A nanobody against the mRNA interferase YoeB

The surface covered by this nanobody consisted mostly of loops, together with parts of the neighbouring strands and helices, and presented aromatic rings alongside histidines and lysines. It belonged to the mRNA interferase YoeB from the Parcubacteria group, and the sequence used may represent one domain of that protein. All structures and outcomes were computed, and none was confirmed by experiment.

Target sequence: MRIFFTSRFERSFKGLVSQLQQLARMKIDLFRESPFHPTLHTHKLSNSELWAFSVDNKNRVIFRFQKDGEALLINIGDHSIYRKIA

Starting nanobody: QVKLQESGGGLVQPGGSLRLSCASSVPLSRFDAMGWYRQAPGKQRELVAGIIDNGVTFYADSVKGRFTISRDDAKNTVFLQMNSLTTEDTAVYYCNAFVNEDGESYHYWGQGTQVTVSS

Computed backbone of the complex, before any changes:
Amino acid sequence: MRIFFTSRFERSFKGLVSQLQQLARMKIDLFRESPFHPTLHTHKLSNSELWAFSVDNKNRVIFRFQKDGEALLINIGDHSIYRKIA
Amino acid sequence: QVKLQESGGGLVQPGGSLRLSCASSVPLSRFDAMGWYRQAPGKQRELVAGIIDNGVTFYADSVKGRFTISRDDAKNTVFLQMNSLTTEDTAVYYCNAFVNEDGESYHYWGQGTQVTVSS
């Protein structure tokens, strides 16, 4: 599955500590292969087109599925990133 | 109790086609996503195709353009149309349904159906 990143995701990712960046890359690679793999805890956010998966127990990736079967990764970070979604 | 049952597997020659079906004991609207996975001997189970509750579909790169996932809500059934089959497609194919409830992720699996592509 092809993945794209928003500018917001890229800014948030650069702000993570190096160890968390490495873990996030591993989880994103797993998401590419199996977006509903149990370790990702993928779930839908309310009645929106937005979804999330876990990087660790505190950190999440917010994303959506695109009509062409690709995924757009919108933001990454702790639980506060849910407040930044419209 | 959620129960998924696959059918439509079998032996087919390279270049052939098969259509897999997965019947659900409950309405498909209960699930956030459904999909097909496959496992070849000695390999890990891998995603083949998925469909989410709003109808968006996605595919593994190895099958894109050859396989089509679809759903029929009236029949509680998900399909996988497999065209242009090669020996690399030989595997047990599993139906999966996914739902997240109360912060917990649930996967339901069928028992699998064998697809064998051989000349």

Residues are numbered sequentially along each chain, without an antibody numbering scheme. At the start, binder Ala33 in CDR1 and Phe98 and His107 in CDR3 gathered around target Phe36, while Ile52 and Phe58 in CDR2 shared target Phe65. Binder Asp53 formed a salt bridge with target Lys44. Each design was built from the best one so far, the current lead, and compared with it. All substitutions were in the binder.

1. Given Phe58 to Met and Ser105 to Asn, the binder was predicted to bind the target worse. In CDR2, Phe58 had lain against target Met1, Pro35, Phe36, Phe65 and Gly69, and methionine no longer reached Met1 or Pro35. Position 105 in CDR3 only grazed target His41 and Thr42 with either residue. A flexible chain probably covered this largely nonpolar patch less well than a broad ring. The starting design remained the lead.

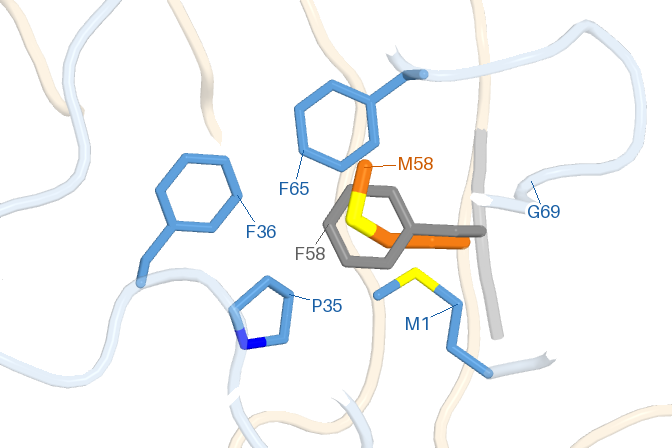
Phe58 to Met beside target Met1, Pro35, Phe36, Phe65 and Gly69, with the old side chain gray, the new one orange and target residues blue. Here and below, any dashes link polar atoms that lie close in one sampled model; the text goes by what most predictions agree on, which may be fewer bonds.

2. When Asp53 to Ser and Thr57 to Tyr were made in CDR2, the binder was predicted to bind far worse. No reliable binding position emerged. Serine lacked the charge that had paired Asp53 with target Lys44, a plausible cause, although the bulky tyrosine at a position that had only skimmed target Gly69 may also have interfered. Both were discarded.

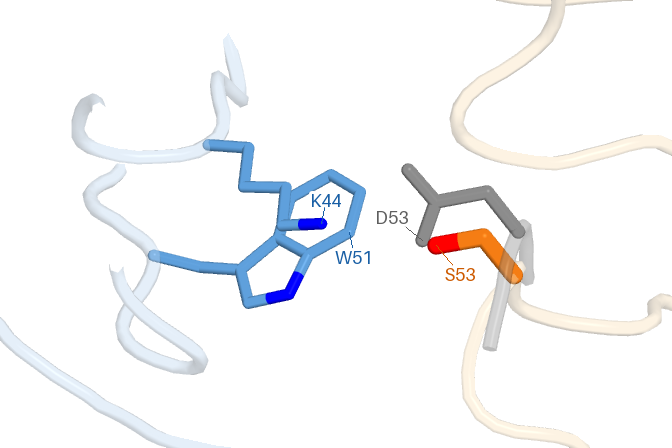
Asp53 to Ser, with target Lys44 and Trp51.

3. The modelled interface after Ala33 to Val and Asn54 to His was much less stable. The binder could not be placed with confidence. Ala33 had rested against target Phe36, where a branched side chain may not have fitted, while Asn54 in CDR2 had only brushed target Glu49. The lead was unchanged.

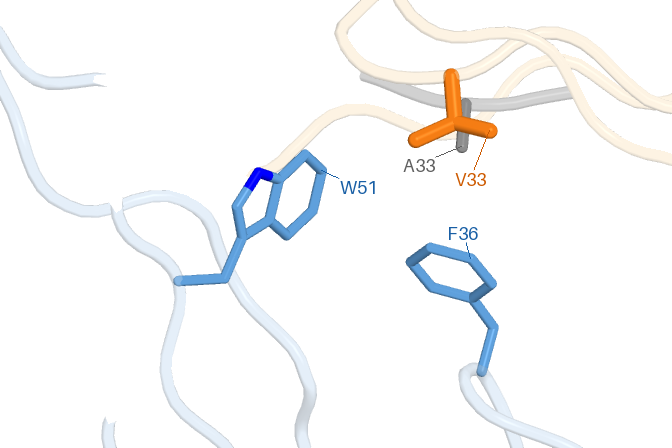
Ala33 to Val, with target Phe36 and Trp51.

4. Carrying Thr57 to Ile and Phe98 to Tyr, the binder was expected to bind less readily. Tyr98 kept the contacts with target Phe36 and Thr42, added His43 and Trp51, and hydrogen-bonded to the Thr42 backbone. Ile57 stayed marginal to target Gly69, and binder Asp53 lost its close packing with target Lys44. The contacts did not clearly explain the decline, and the pair was dropped.

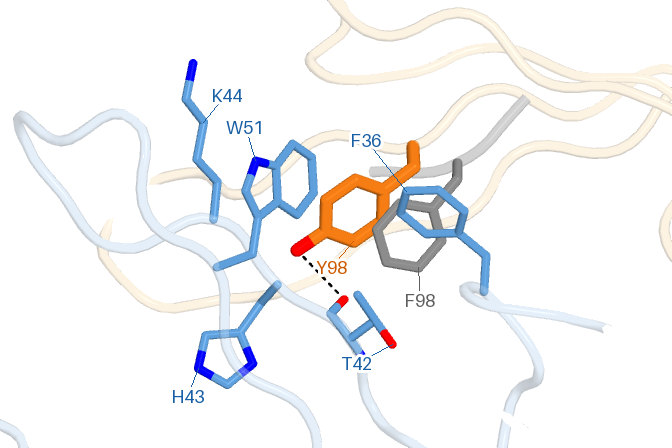
Phe98 to Tyr, with target Phe36, Thr42, His43, Lys44 and Trp51.

5. For Ile52 to Leu and Tyr59 to Trp, the prediction was essentially unchanged binding. Leucine met target Trp51 and Phe65 as isoleucine had. Trp59 in CDR2 traded a faint contact with target Met1 for packing against Asp68 and Gly69, and binder Val56 settled against target Phe65. These gains may have been offset, since binder Lys64 approached the like-charged target Arg2 and packing by binder Asp32, Asp53 and Phe98 diminished. The lead stood.

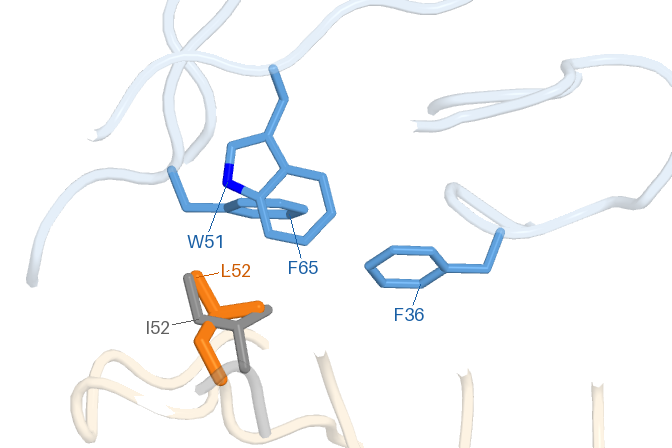
Ile52 to Leu, with target Phe36, Trp51 and Phe65.

6. Given Asp53 to Leu and Phe58 to Glu, the binder was expected to bind far worse. Its position on the target became uncertain. Leucine could not form the salt bridge to target Lys44, and glutamate put a charge where a ring had covered target Pro35, Phe36 and Phe65. Either mismatch could have been responsible, and neither substitution was kept.

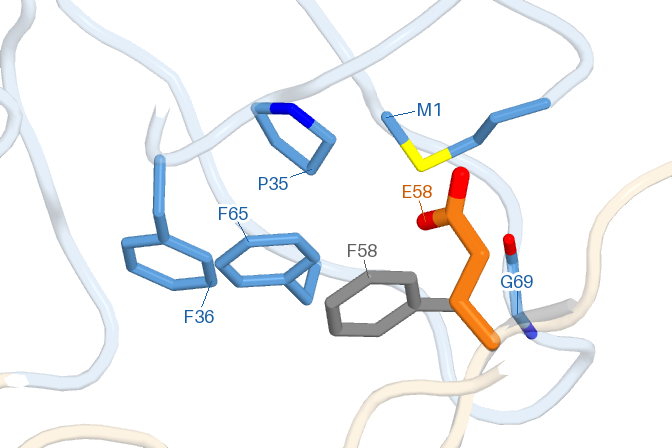
Phe58 to Glu, superimposed on the earlier design, with target Met1, Pro35, Phe36, Phe65 and Gly69.

7. With Asp53 to Tyr and Ser105 to Gly in place, the binder was computed to bind worse. No dependable arrangement of the complex was found. Ser105 had contributed little contact, so the loss of negative charge beside target Lys44 seemed the likelier cause, though glycine might also have loosened CDR3. The starting design was retained.

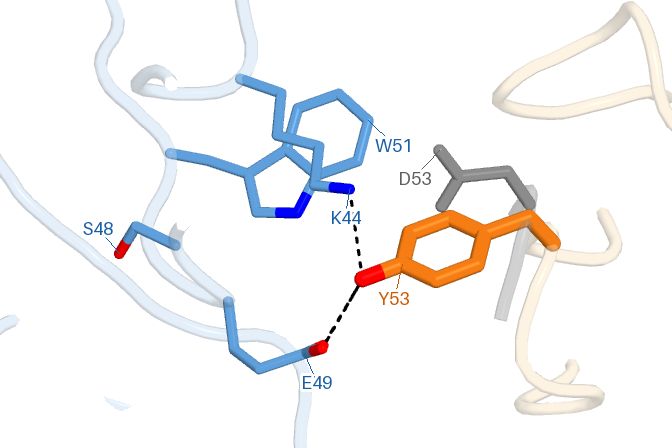
Asp53 to Tyr, with target Lys44, Ser48, Glu49 and Trp51.

8. After Val56 to Asn and Ser105 to Glu, the predicted interface was less stable. Val56 in CDR2 had only skirted target Phe65 and Gln66, whereas asparagine hydrogen-bonded to the Phe65 backbone and lay against Lys67. Glu105 met target His41 and hydrogen-bonded to it. Polar groups must shed water to form such bonds, which may explain why the added contacts brought no benefit. Neither substitution went forward.

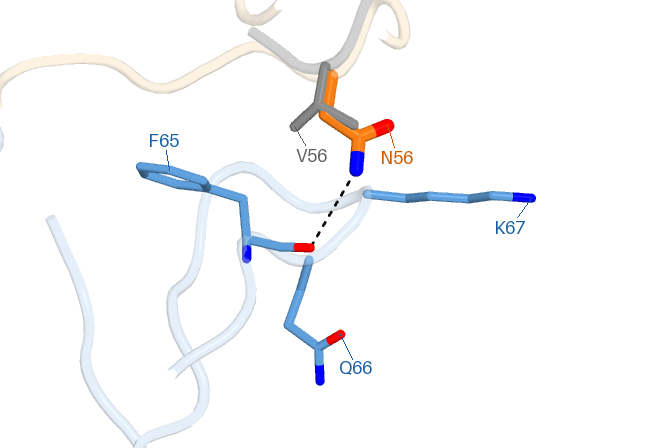
Val56 to Asn, with target Phe65, Gln66 and Lys67.

9. Bearing Val56 to Tyr and Asn100 to Gly, the binder was predicted to bind more readily. Tyr56 spread across target Phe65, Gln66 and Lys67, a stretch that valine had hardly reached. Gly100 in CDR3 gave up close contact with target His43, but binder Asp102 took it over and formed a salt bridge with target Arg60. Both the larger ring and the altered CDR3 contacts may have helped. This design became the current lead.

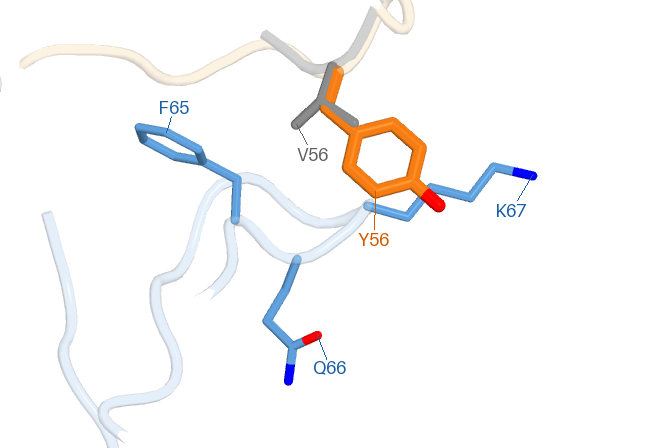
Val56 to Tyr, with target Phe65, Gln66 and Lys67.

10. The computed result of Gly100 to Tyr and Ser105 to Gln was improved binding. Tyr100 restored packing against target His43. Gln105 reached further than serine, resting on target Pro38 and hydrogen-bonding to its backbone and to His41. This firmer hold by CDR3 apparently outweighed the packing lost by binder Asp32, Leu47 and Phe98. Both substitutions entered the current lead.

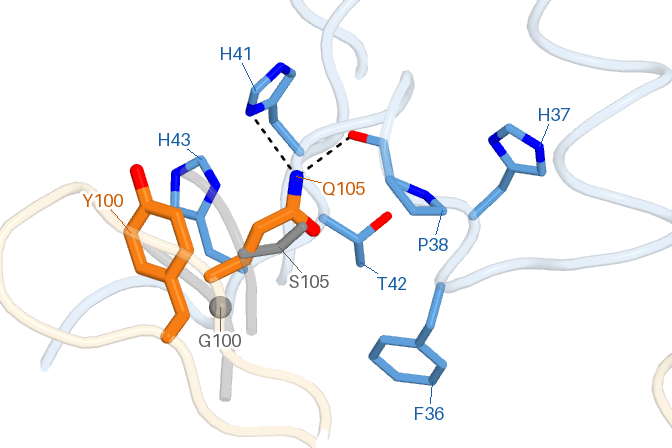
Ser105 to Gln and Gly100 to Tyr, with target Phe36, His37, Pro38, His41, Thr42 and His43.

11. Given Tyr100 to Lys and Gln105 to Glu, the binder was predicted to bind worse. Lys100 still lay against target His43 and Glu105 still bonded to His41, but the contacts with Pro38 disappeared. Unlike glutamine, a charged glutamate cannot donate a hydrogen bond to a backbone carbonyl, which may account for that loss. Binder His107 also lost its bond to the target Phe36 backbone, although framework Leu47 regained target Pro35. The current lead was kept.

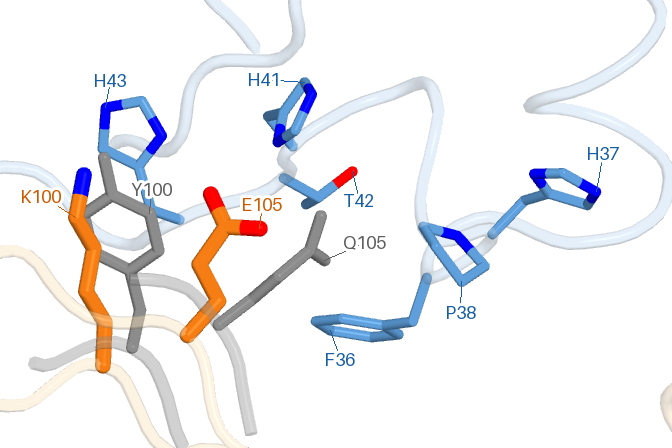
Gln105 to Glu and Tyr100 to Lys, with target Phe36, His37, Pro38, His41, Thr42 and His43.

12. When Ala33 to Val and Ile52 to Val were made, the binder was expected to bind far worse. It adopted a different position, with Val52 against target Thr6 and Leu72 instead of Phe36, Trp51 and Phe65. Val33 left target Phe36 and only glanced off Arg64 and Leu72. Enlarging one side chain while shortening the other probably spoiled the fit around the aromatic rings. Both were set aside.

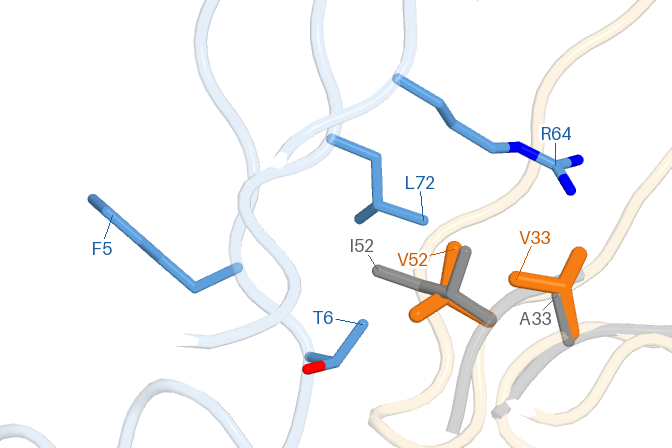
Ile52 to Val and Ala33 to Val, with the two binders superimposed and target Phe5, Thr6, Arg64 and Leu72 drawn.

13. The interface after Tyr56 to Gly and Gln105 to Trp was predicted to be much less stable. No trustworthy placement was obtained. Glycine removed the ring that had covered target Phe65, Gln66 and Lys67, and tryptophan replaced the slender amide bonded to target Pro38 and His41 with a rigid, bulky group. Either could have disrupted the fit, and the current lead stood.

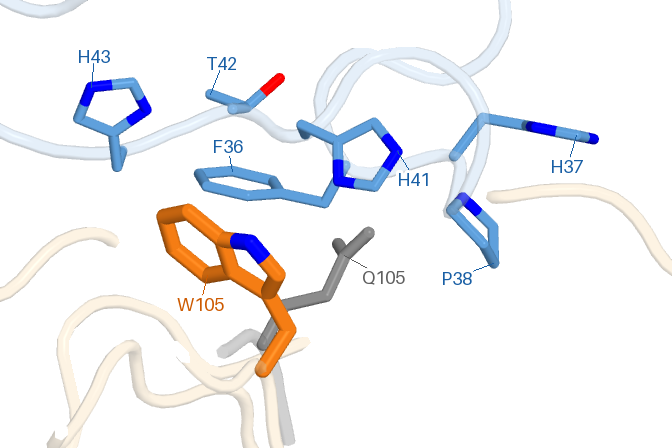
Gln105 to Trp, superimposed on the earlier design, with target Phe36, His37, Pro38, His41, Thr42 and His43.

14. Carrying Phe58 to Tyr and Tyr59 to Met, the binder was modelled as binding far less readily. Its location on the target was unresolved. The added hydroxyl at position 58 may have been hard to accommodate among target Met1, Pro35, Phe36 and Phe65. Tyr59 had scarcely met the target, but its replacement could have disturbed the binder itself. Neither substitution was adopted.

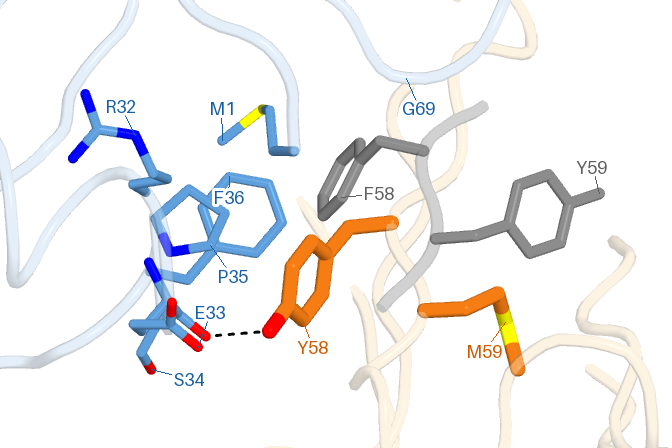
Phe58 to Tyr and Tyr59 to Met, with target Met1, Arg32, Glu33, Ser34, Pro35, Phe36 and Gly69.

15. For Asp53 to Asn and Tyr56 to Ser, the prediction was much poorer binding. The complex had no well-defined arrangement. Asparagine preserved the shape of aspartate but not its charge opposite target Lys44, and serine was presumably too small to span target Phe65 to Lys67. The two effects could not be separated, and the current lead was retained.

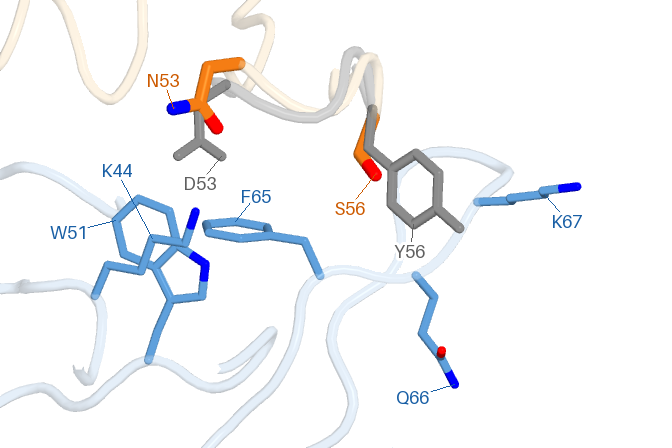
Tyr56 to Ser and Asp53 to Asn, with target Lys44, Trp51, Phe65, Gln66 and Lys67.

16. Given Tyr56 to Asn and Tyr100 to Phe, the binder was expected to bind far worse. It shifted on the target. Asn56 bonded to the target Phe65 backbone and touched Lys67, but lacked the ring's packing against Phe65 and Gln66. Phe100 still met target His43, so the contacts pointed mainly to position 56. The pair was discarded.

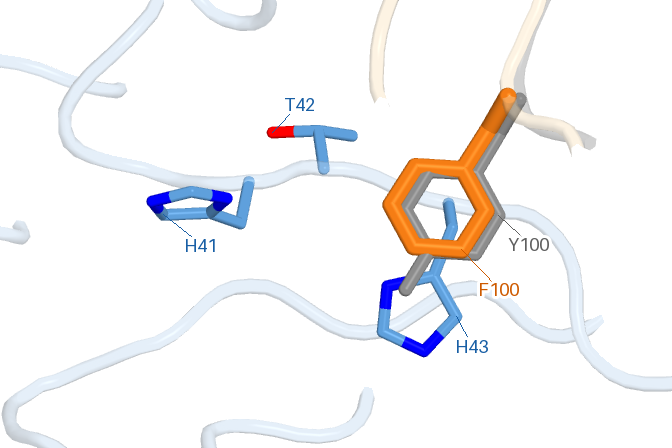
Tyr100 to Phe, with target His41, Thr42 and His43.

17. With Phe58 to Gln and Tyr100 to Phe in place, the binder was computed to bind far worse. Where it sat could not be established. A polar amide was probably a poor replacement for the ring against target Pro35, Phe36 and Phe65, though removing the hydroxyl at position 100, near target His43, may have contributed. The current lead was unchanged.

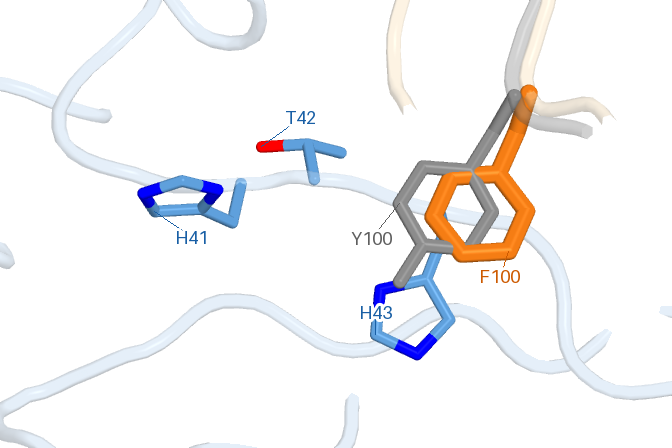
Tyr100 to Phe, superimposed on the earlier design, with target His41, Thr42 and His43.

18. After Tyr56 to Gln and Tyr100 to Phe, the modelled interface was much less stable. Gln56 kept target Phe65 but lost Gln66 and Lys67, while Phe100 remained against target His43. Reduced coverage at position 56 was a plausible cause. However, Tyr100 to Phe had now appeared in three much poorer designs and never alone, so it could not be assumed harmless. Neither substitution was kept.

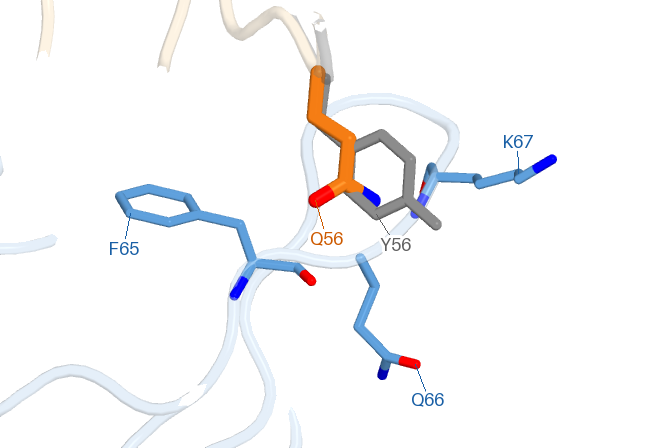
Tyr56 to Gln, with target Phe65, Gln66 and Lys67.

19. Bearing Leu28 to Ile and Phe98 to Tyr, the binder was predicted to bind more readily. Position 28 in CDR1 had no consistent target contact with either residue. Tyr98 kept target Phe36 and added packing against Thr42 and a hydrogen bond to its backbone. Binder Tyr100 and Gln105 closed against target His41, and binder Asp32 regained target Trp51. Binder Asp53 lost packing with target Lys44 but kept the salt bridge. Phe98 to Tyr had also been part of the poorer design 4, so its value may have depended on the accompanying residues. This design became the current lead.

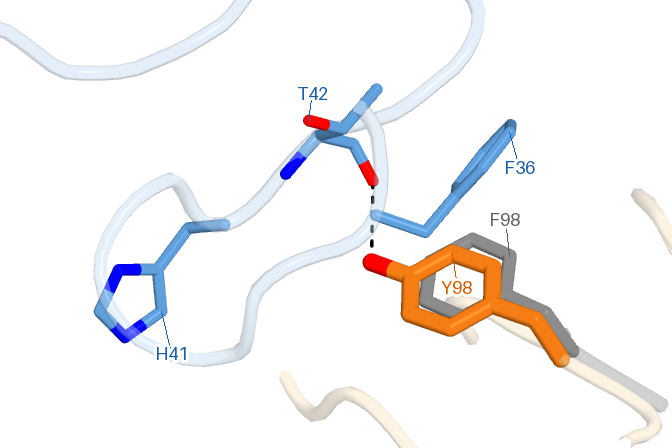
Phe98 to Tyr, with target Phe36, His41 and Thr42.

Design 19 was the best overall, with a confidently modelled interface and far better predicted binding than the starting nanobody. It carried Leu28 to Ile, Val56 to Tyr, Phe98 to Tyr, Asn100 to Tyr (by way of Gly) and Ser105 to Gln.

Final sequence: QVKLQESGGGLVQPGGSLRLSCASSVPISRFDAMGWYRQAPGKQRELVAGIIDNGYTFYADSVKGRFTISRDDAKNTVFLQMNSLTTEDTAVYYCNAYVYEDGEQYHYWGQGTQVTVSS

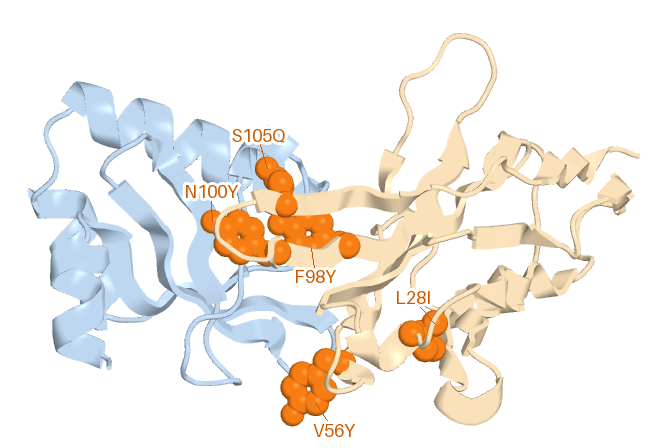
The whole final complex, with the target pale blue, the binder pale orange and side chains that differ from the start as orange spheres.

Because substitutions came in pairs, the preferences of individual positions remained inferences. Against target Pro35, Phe36, Trp51 and Phe65, the predictions favored a close nonpolar fit, with a small alanine at binder position 33, isoleucine or perhaps leucine at 52, and phenylalanine at 58. Around this centre they favored a negative charge at 53 for target Lys44 and a broad tyrosine ring at 56 across target Phe65 to Lys67. Along the target stretch from Phe36 to His43, they favored CDR3 residues that combined packing with hydrogen bonding, namely Gln105, His107 and, in this setting, Tyr98, with Tyr100 lying against the target histidines.

The predictions argued against removing the charge at binder position 53, replacing Phe58 even with tyrosine, enlarging Ala33, shrinking Tyr56, or putting glutamate or tryptophan at 105. New hydrogen bonds alone did not ensure better predicted binding, and the favored designs added them while keeping the target's aromatic surface covered.